The target is a reactive intermediate/imine deaminase from Actinomycetota. Its binding site combines an exposed acidic loop, the face of a neighbouring helix and a stretch near the N-terminus. The binder is an antibody Fv.

Target sequence: MAGPYSVVREAGDLVFVSGQLPIDPETGATPEGIEAQTLVALRNLEAAVISAGLTKDDIVKTTVFMTDFAEFPAMNAAYAGFFGEPYPARSAMEVGALAAGAAIEIEAIARRS

Starting Fv: VH: QVQLQESGPGLVKPSETLSLTCTVSGFSIKDSGWHWVRQAPGKGLEWLGVIPVTTPTQYNTPFTSRLTISVDTSKNQFSLKLSSVTAADTAVYYCARVDFYALAHWGQGTLVTVSS VL: EIVLTQSPDFQSVTPKEKVTITCRASQSVEYFLHWYQQKPDQSPKLLIKHVRGLESGIPSRFSGSGSGTDFTLTINSLEAEDAATYYCQQILRGQSTFGQGTKLEIK

Here is the predicted structure of the unmutated complex.
């Protein structure tokens, strides 16, 4: 176990997914640029919900943490290309820092139907 | 739709370099990561390495001194070179495409025998 | 290096039985654990990705479970065509390993 938290935690019909960093699990590397980091974080989030037997369409809420909101339009474009309608409810906020020098981290709540 | 095919010599002499090419069709090689996996006769699968989309190539640790994986985007091919081979390197060699962090598409495999 | 240990190495099975294969990792692989089927003289085929994710075209009698270090592949009602060798695999942080394999044969 890498730390004192669960990547995926189920409670009734809800599935909570811990914040996903933009670290490519295949290589252990973080890509350059907010667009690439957004896509890796979202793919990691998708992999986590698949491990619970769900799909990305079961995600009902996301929270997006960024270190620089000047990059928000580029993040949002990658985000919009990843999800389809109806989109998850979303909070997005700027934070002082993220682990491993990441520019973005995304957590989610999914629902088993 | 995505097809991978391994090609190269089926027989290689000890101490020489084993050289294989994987030809990819139905997909642009620059848009994915690509793996090599081998299987000695009657044995299990052994991962050799990966050439990812945007990050440096990674090799299975025991092979780092002998193994090179490279890509030729103009031919939509990637390749494997394994130097200083011995009989222990006799195996079926597979190329594979990673999709969503799993090996979703595999070539048919090519047997390489290391023998005098 | 993360070692994946499968159990059993070999099992003779009867059609319609429920078959369970386990995979244990020497350290946590989180949910980056995948299952492959390999029939004689064929390439491996991806069955399940990320512990539970059934790959497109794979029959629903196959399912996966587990987390962290302990994982299970289940074939709920075995068919004769399921006689094959099964491998678990992890791909994490630039290194990958396979389990040693589990061979299923029909009695």
């Amino acid at each position: 176990m890498a730390g004192p938290y669960s990547v995926v935690r189920e409670a009734g019909d809800l599935v909570f997914v811990s914040g996903q960093l933009p670290i490519d699990p295949e290589t252990g590397a973080t890509p350059e640029g907010i667009e690439a980091q957004t896509l890796v974080a979202l793919r990691n989030l998708e992999a986590a919900v698949i491990s619970a037997g769900l799909t990305k369409d079961d995600i009902v809420k996301t929270t997006v943490f960024m270190t620089d909101f000047a990059e928000f339009p580029a993040m949002n474009a990658a985000y919009a290309g990843f999800f389809g309608e109806p989109y998850p409810a979303r909070s997005a906020m700027e934070v002082g820092a993220l682990a491993a020098g990441a520019a973005i981290e995304i957590e989610a709540i999914a629902r088993r139907s | 739709q995505v097809q991978l095919q391994e090609s190269g010599p089926g027989l290689v002499k000890p101490s020489e370099t084993l050289s294989l090419t994987c030809t990819v069709s139905g997909f642009s090689i620059k848009d994915s990561g690509w793996h090599w996996v081998r299987q000695a006769p009657g044995k299990g699968l052994e991962w050799l390495g990966v050439i990812p989309v945007t990050t440096p190539t990674q090799y299975n640790t025991p092979f780092t001194s002998r193994l090179t994986i490279s890509v030729d985007t103009s031919k939509n091919q990637f390749s494997l070179k394994l130097s200083s081979v011995t009989a222990a390197d006799t195996a079926v060699y597979y190329c594979a495409r990673v999709d969503f962090y799993a090996l979703a598409h595999w070539g048919q495999g090519t047997l390489v025998t290391v023998s005098s | 290096e993360i070692v994946l240990t499968q159990s059993p190495d070999f099992q003779s099975v009867t059609p319609k039985e429920k078959v369970t294969i386990t995979c244990r990792a020497s350290q946590s692989v989180e949910y980056f654990l995948h299952w492959y089927q390999q029939k004689p003289d064929q390439s491996p085929k991806l069955l399940i990705k990320h512990v539970r994710g059934l790959e497109s075209g794979i029959p629903s009698r196959f399912s996966g479970s587990g987390s962290g270090t302990d994982f299970t592949l289940t074939i709920n009602s075995l068919e004769a065509e399921d006689a094959a060798t099964y491998y678990c695999q992890q791909i994490l942080r630039g290194q990958s390993t396979f389990g040693q394999g589990t061979k299923l044969e029909i009695k």

All structures and binding effects described here are computed, and none has been measured. Numbering is sequential along each chain and follows no antibody scheme. Binder residues are marked heavy or light, and unmarked residues belong to the target.

At the outset, the target loop from D24 to G28 meets both chains, with E26 hydrogen-bonded to heavy H35. The helix face from R43 to S51 is covered by CDR-H3, CDR-L1 and CDR-L2. Each step is compared with the parent, the best design up to that point.

Introduce light F32->W in CDR-L1 and the result is a large improvement in predicted binding. The phenylalanine rests against P25 alone, whereas the tryptophan also reaches N44 and A47. The broader indole probably helps by spanning loop and helix, and the gain comes despite the loss of a salt bridge between light R52 and E10. This variant becomes the parent.

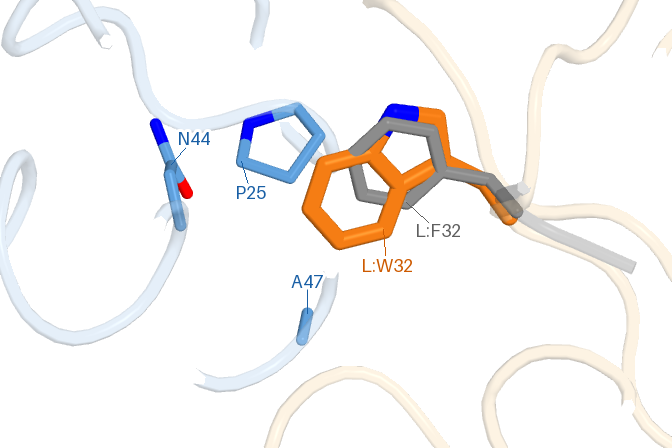
Light F32->W beside P25, N44 and A47, with the old side chain gray, the new one orange and target residues blue. Here and below, any dashes link polar atoms that lie close in one sampled model; a bond that most other predictions lack is treated as absent in the text.

Following heavy P52->K in CDR-H2, the modelled complex is about as stable as before. The lysine keeps the proline's contact with T27 and adds salt bridges to D24 and E26, while CDR-L3 loses backbone hydrogen bonds to E26. That loss, or the cost of desolvating the charges, may offset the new pairing. The parent is unchanged.

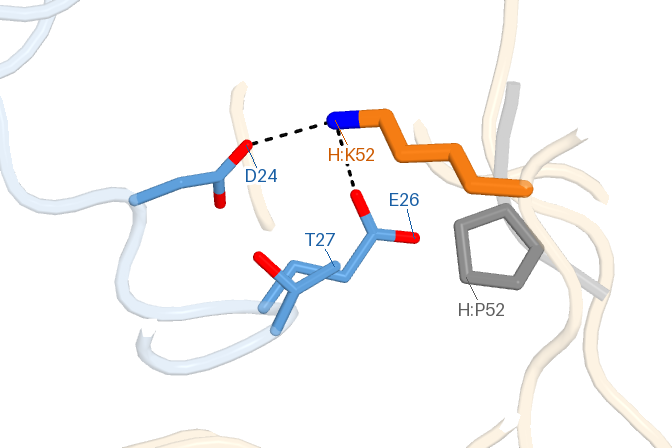
Heavy P52->K with target D24, E26 and T27.

Predicted binding by the light G53->L variant trails that of the parent. This CDR-L2 glycine only grazes I50, and leucine makes a fuller contact there, but light I91 and light L92 lose their contacts with the target loop. A local gain appears to be paid for elsewhere, and the glycine stays.

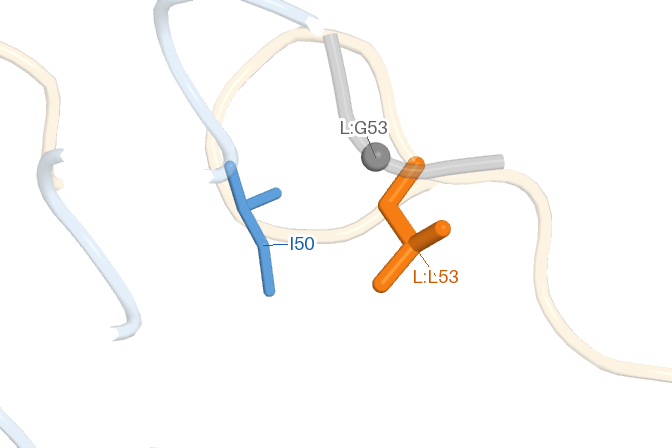
Light G53->L with target I50.

Introduce the smaller substitution light G53->A and computed binding declines. Alanine hardly reaches I50, and light I91 and light L92 again disengage. Since both side chains do harm, glycine may permit a backbone conformation that seats the light chain well. Alanine is not kept.

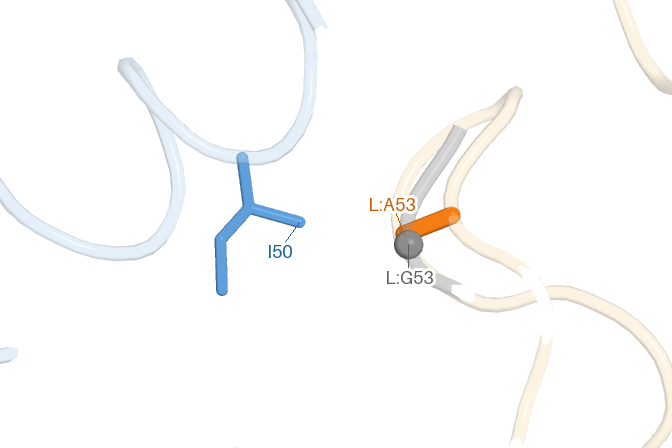
Light G53->A with target I50.

Following light Y31->I in CDR-L1, the complex is predicted to be more stable. Isoleucine retains the packing against V7, A47, A48 and S51 but gives up the tyrosine's hydrogen bonds to Q20 and the backbone of N44. The adjacent light E30 also comes to lie against V7. This largely nonpolar patch seems to suit a compact aliphatic group, which has no hydroxyl to desolvate. The substitution is carried forward.

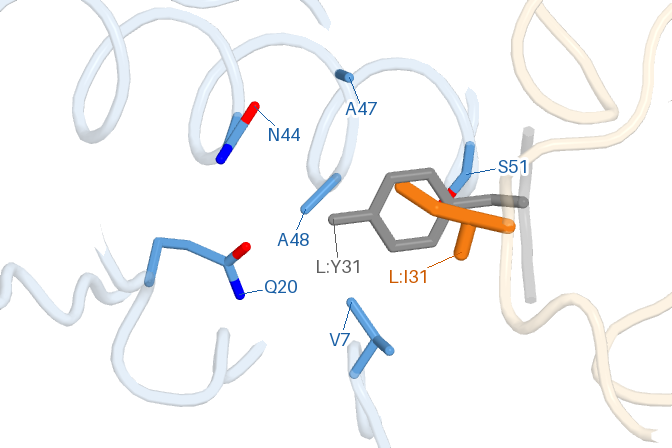
Light Y31->I among target V7, Q20, N44, A47, A48 and S51.

Modelled binding by the variant carrying light L92->K, light G94->R and light Q95->N falls short of the parent's. In CDR-L3, the leucine's packing on P25 and the glycine's backbone hydrogen bond to E26 give way to glancing contacts, and the asparagine has no steady partner. Neither new positive charge forms a salt bridge with the acidic loop. The loss cannot be assigned to one substitution, and all are dropped.

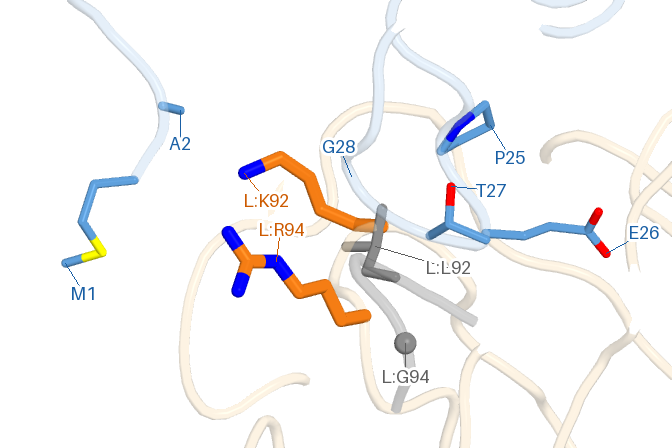
Light G94->R and light L92->K near target M1, A2 and P25 to G28.

Introduce heavy P52->K, heavy V98->S and heavy F100->L together and predicted binding improves. The lysine again pairs with D24 and E26. In CDR-H3, serine replaces a nonpolar contact to E26 with a hydrogen bond, while leucine keeps the phenylalanine's contacts with R43 and E46 but releases A47 and I50. A more polar setting for the E26 carboxylate is a plausible explanation. The lysine made no clear difference alone in an earlier parent, and the other substitutions are not isolated, so the credit belongs to the set, which enters the parent.

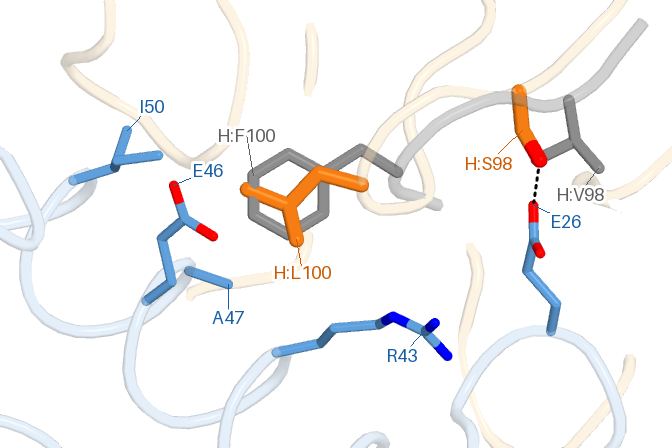
Heavy F100->L and heavy V98->S with target E26, R43, E46, A47 and I50.

Following heavy Y101->F in CDR-H3, the computed stability of the complex is essentially unchanged. The ring still lies against P25, E26 and R43, and the hydrogen bond to N44 becomes a packing contact. The hydroxyl therefore seems to add little net benefit. The parent keeps its tyrosine.

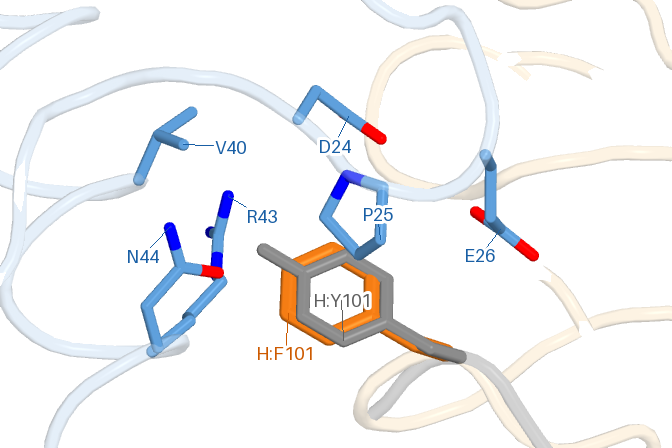
Heavy Y101->F with target P25, E26, R43, N44 and their neighbours.

With heavy Q58->K, light E30->L and light G53->A, binding is expected to be weaker than the parent's. The lysine touches T27 as the glutamine does, the leucine adds A2 to the existing V7 contact, and the alanine now rests on I50. These contacts do not explain the decline. The alanine is a suspect, having done harm alone, but this step does not separate it from the others. None is retained.

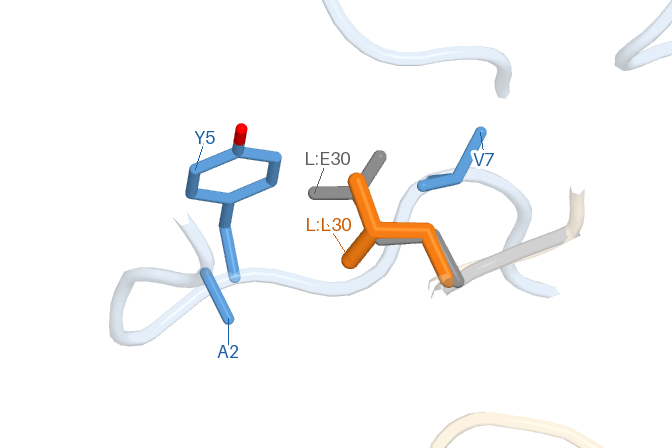
Light E30->L with target A2, Y5 and V7.

Introduce light I91->V in CDR-L3 and there is no appreciable shift in predicted binding. Valine preserves the contact with E26 and also meets P25, so either branched side chain appears adequate here. Isoleucine remains.

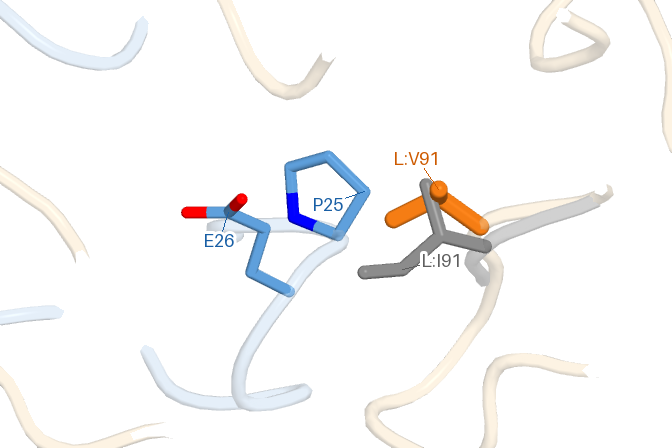
Light I91->V with target P25 and E26.

Following light E30->V in CDR-L1, the modelled complex is about equally stable. Valine takes over the glutamate's contact with V7, while light I31 loses its own. Extra hydrophobicity at this position seems to bring no net gain, and the parent stands.

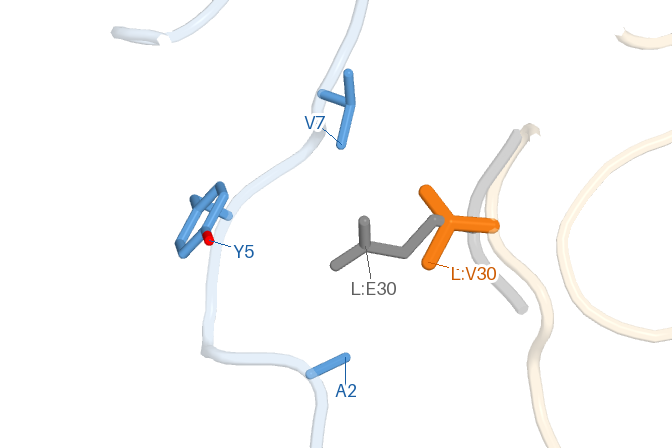
Light E30->V with target A2, Y5 and V7.

Predicted binding by the variant with heavy S98->K, light S28->Q and light R93->W falls far below the parent's. Locally, each substitution adds something. The lysine exchanges serine's hydrogen bond for a salt bridge to E26, the glutamine in CDR-L1 makes firmer contact with A2, and the tryptophan in CDR-L3 lies across P25 and G28. However, heavy Y101 leaves P25 and engages E46 and I50, while heavy L100 loses E46. This suggests that the long lysine displaces CDR-H3, although the other substitutions may contribute. The variant is set aside.

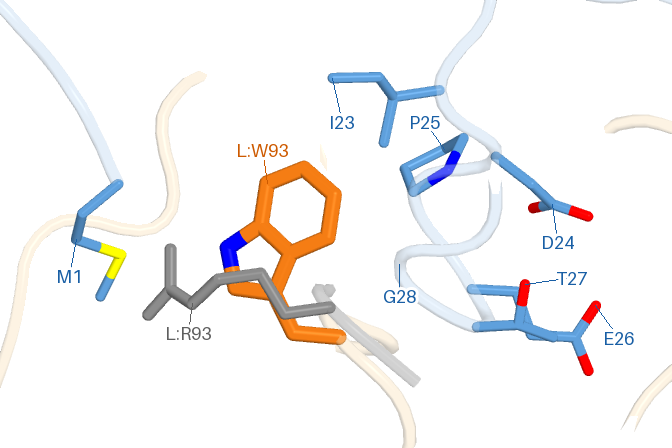
Light R93->W with target M1 and I23 to G28.

Introduce heavy T55->H, heavy Y101->H and light G94->H and computed binding weakens. Heavy H55 in CDR-H2 turns a marginal contact with T27 into a hydrogen bond and also meets D24 and A29. Heavy H101 gains a hydrogen bond to E26 but loses R43. Light H94 reaches T27 and G28, while light R93 loses its backbone bond to P25. The new polar contacts may not repay these losses, though no single cause is established. The parent is retained.

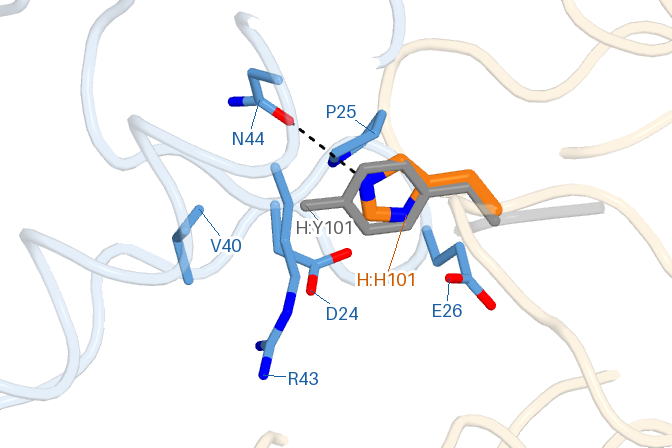
Heavy Y101->H with target P25, E26, R43, N44 and their neighbours.

Following light I31->V, the complex is predicted to be about as stable as the parent's. The shorter side chain holds V7 and S51 but no longer reaches A47 or A48, which suggests that those contacts are dispensable at this position. Isoleucine is kept.

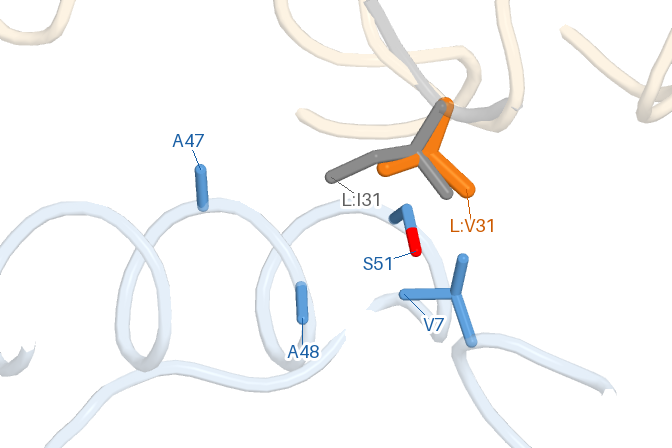
Light I31->V with target V7, A47, A48 and S51.

Modelled binding by the variant with heavy V50->K, heavy S98->Y and light H50->R is far weaker than the parent's. The lysine in CDR-H2 presses against E26, which the valine only brushes, without forming a salt bridge. The tyrosine also contacts E26 but loses serine's hydrogen bond. In CDR-L2, the arginine keeps A47 and gives up the histidine's contacts with I50 and S51. Heavy Y101 again shifts from P25 toward E46 and I50, as in the other variant with a large replacement for heavy S98. Crowding around E26 is thus a reasonable but unproven cause. These substitutions are discarded.

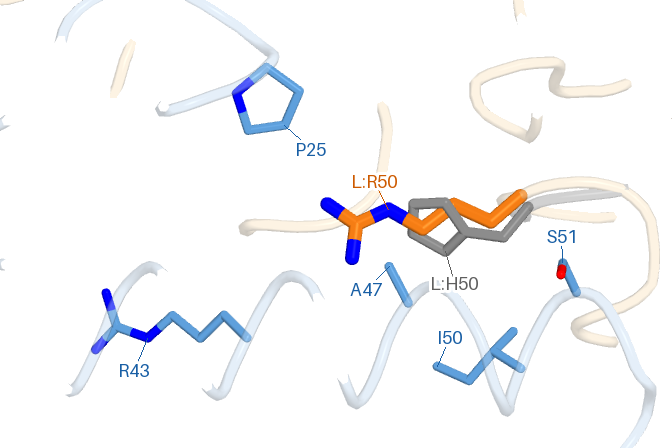
Light H50->R with target P25, R43, A47, I50 and S51.

The best design of the series carries light F32->W, light Y31->I, heavy P52->K, heavy V98->S and heavy F100->L. Its predicted binding is far better than that of the starting Fv, and its interface is modelled with confidence.

Final Fv: VH: QVQLQESGPGLVKPSETLSLTCTVSGFSIKDSGWHWVRQAPGKGLEWLGVIKVTTPTQYNTPFTSRLTISVDTSKNQFSLKLSSVTAADTAVYYCARSDLYALAHWGQGTLVTVSS VL: EIVLTQSPDFQSVTPKEKVTITCRASQSVEIWLHWYQQKPDQSPKLLIKHVRGLESGIPSRFSGSGSGTDFTLTINSLEAEDAATYYCQQILRGQSTFGQGTKLEIK

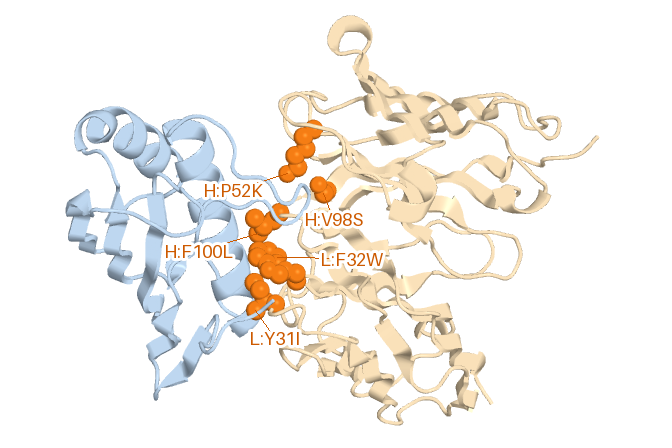
The whole final complex, with the target pale blue, the binder pale orange and side chains that differ from the start as orange spheres.

The predictions favor a binder that holds the acidic loop and the helix together. The clearest preferences are a broad aromatic ring at light 32, spanning P25, N44 and A47, and a compact branched residue, isoleucine or valine, at light 31 against V7 and S51. Around E26, which heavy H35 already hydrogen-bonds, they favor lysine at heavy 52 and a small hydrogen-bond donor at heavy 98, supported only as a set with leucine at heavy 100. Tyrosine or phenylalanine serves at heavy 101, and light 30 and light 91 tolerate valine.

The predictions also favor keeping glycine at light 53. On the less direct evidence of combined substitutions, they argue against bulk at heavy 98 and against remodelling light 92 to 95, where the backbone hydrogen-bonds to the target loop. Added contacts or complementary charges do not by themselves ensure better predicted binding, particularly when existing contacts with P25 and E26 are lost in exchange.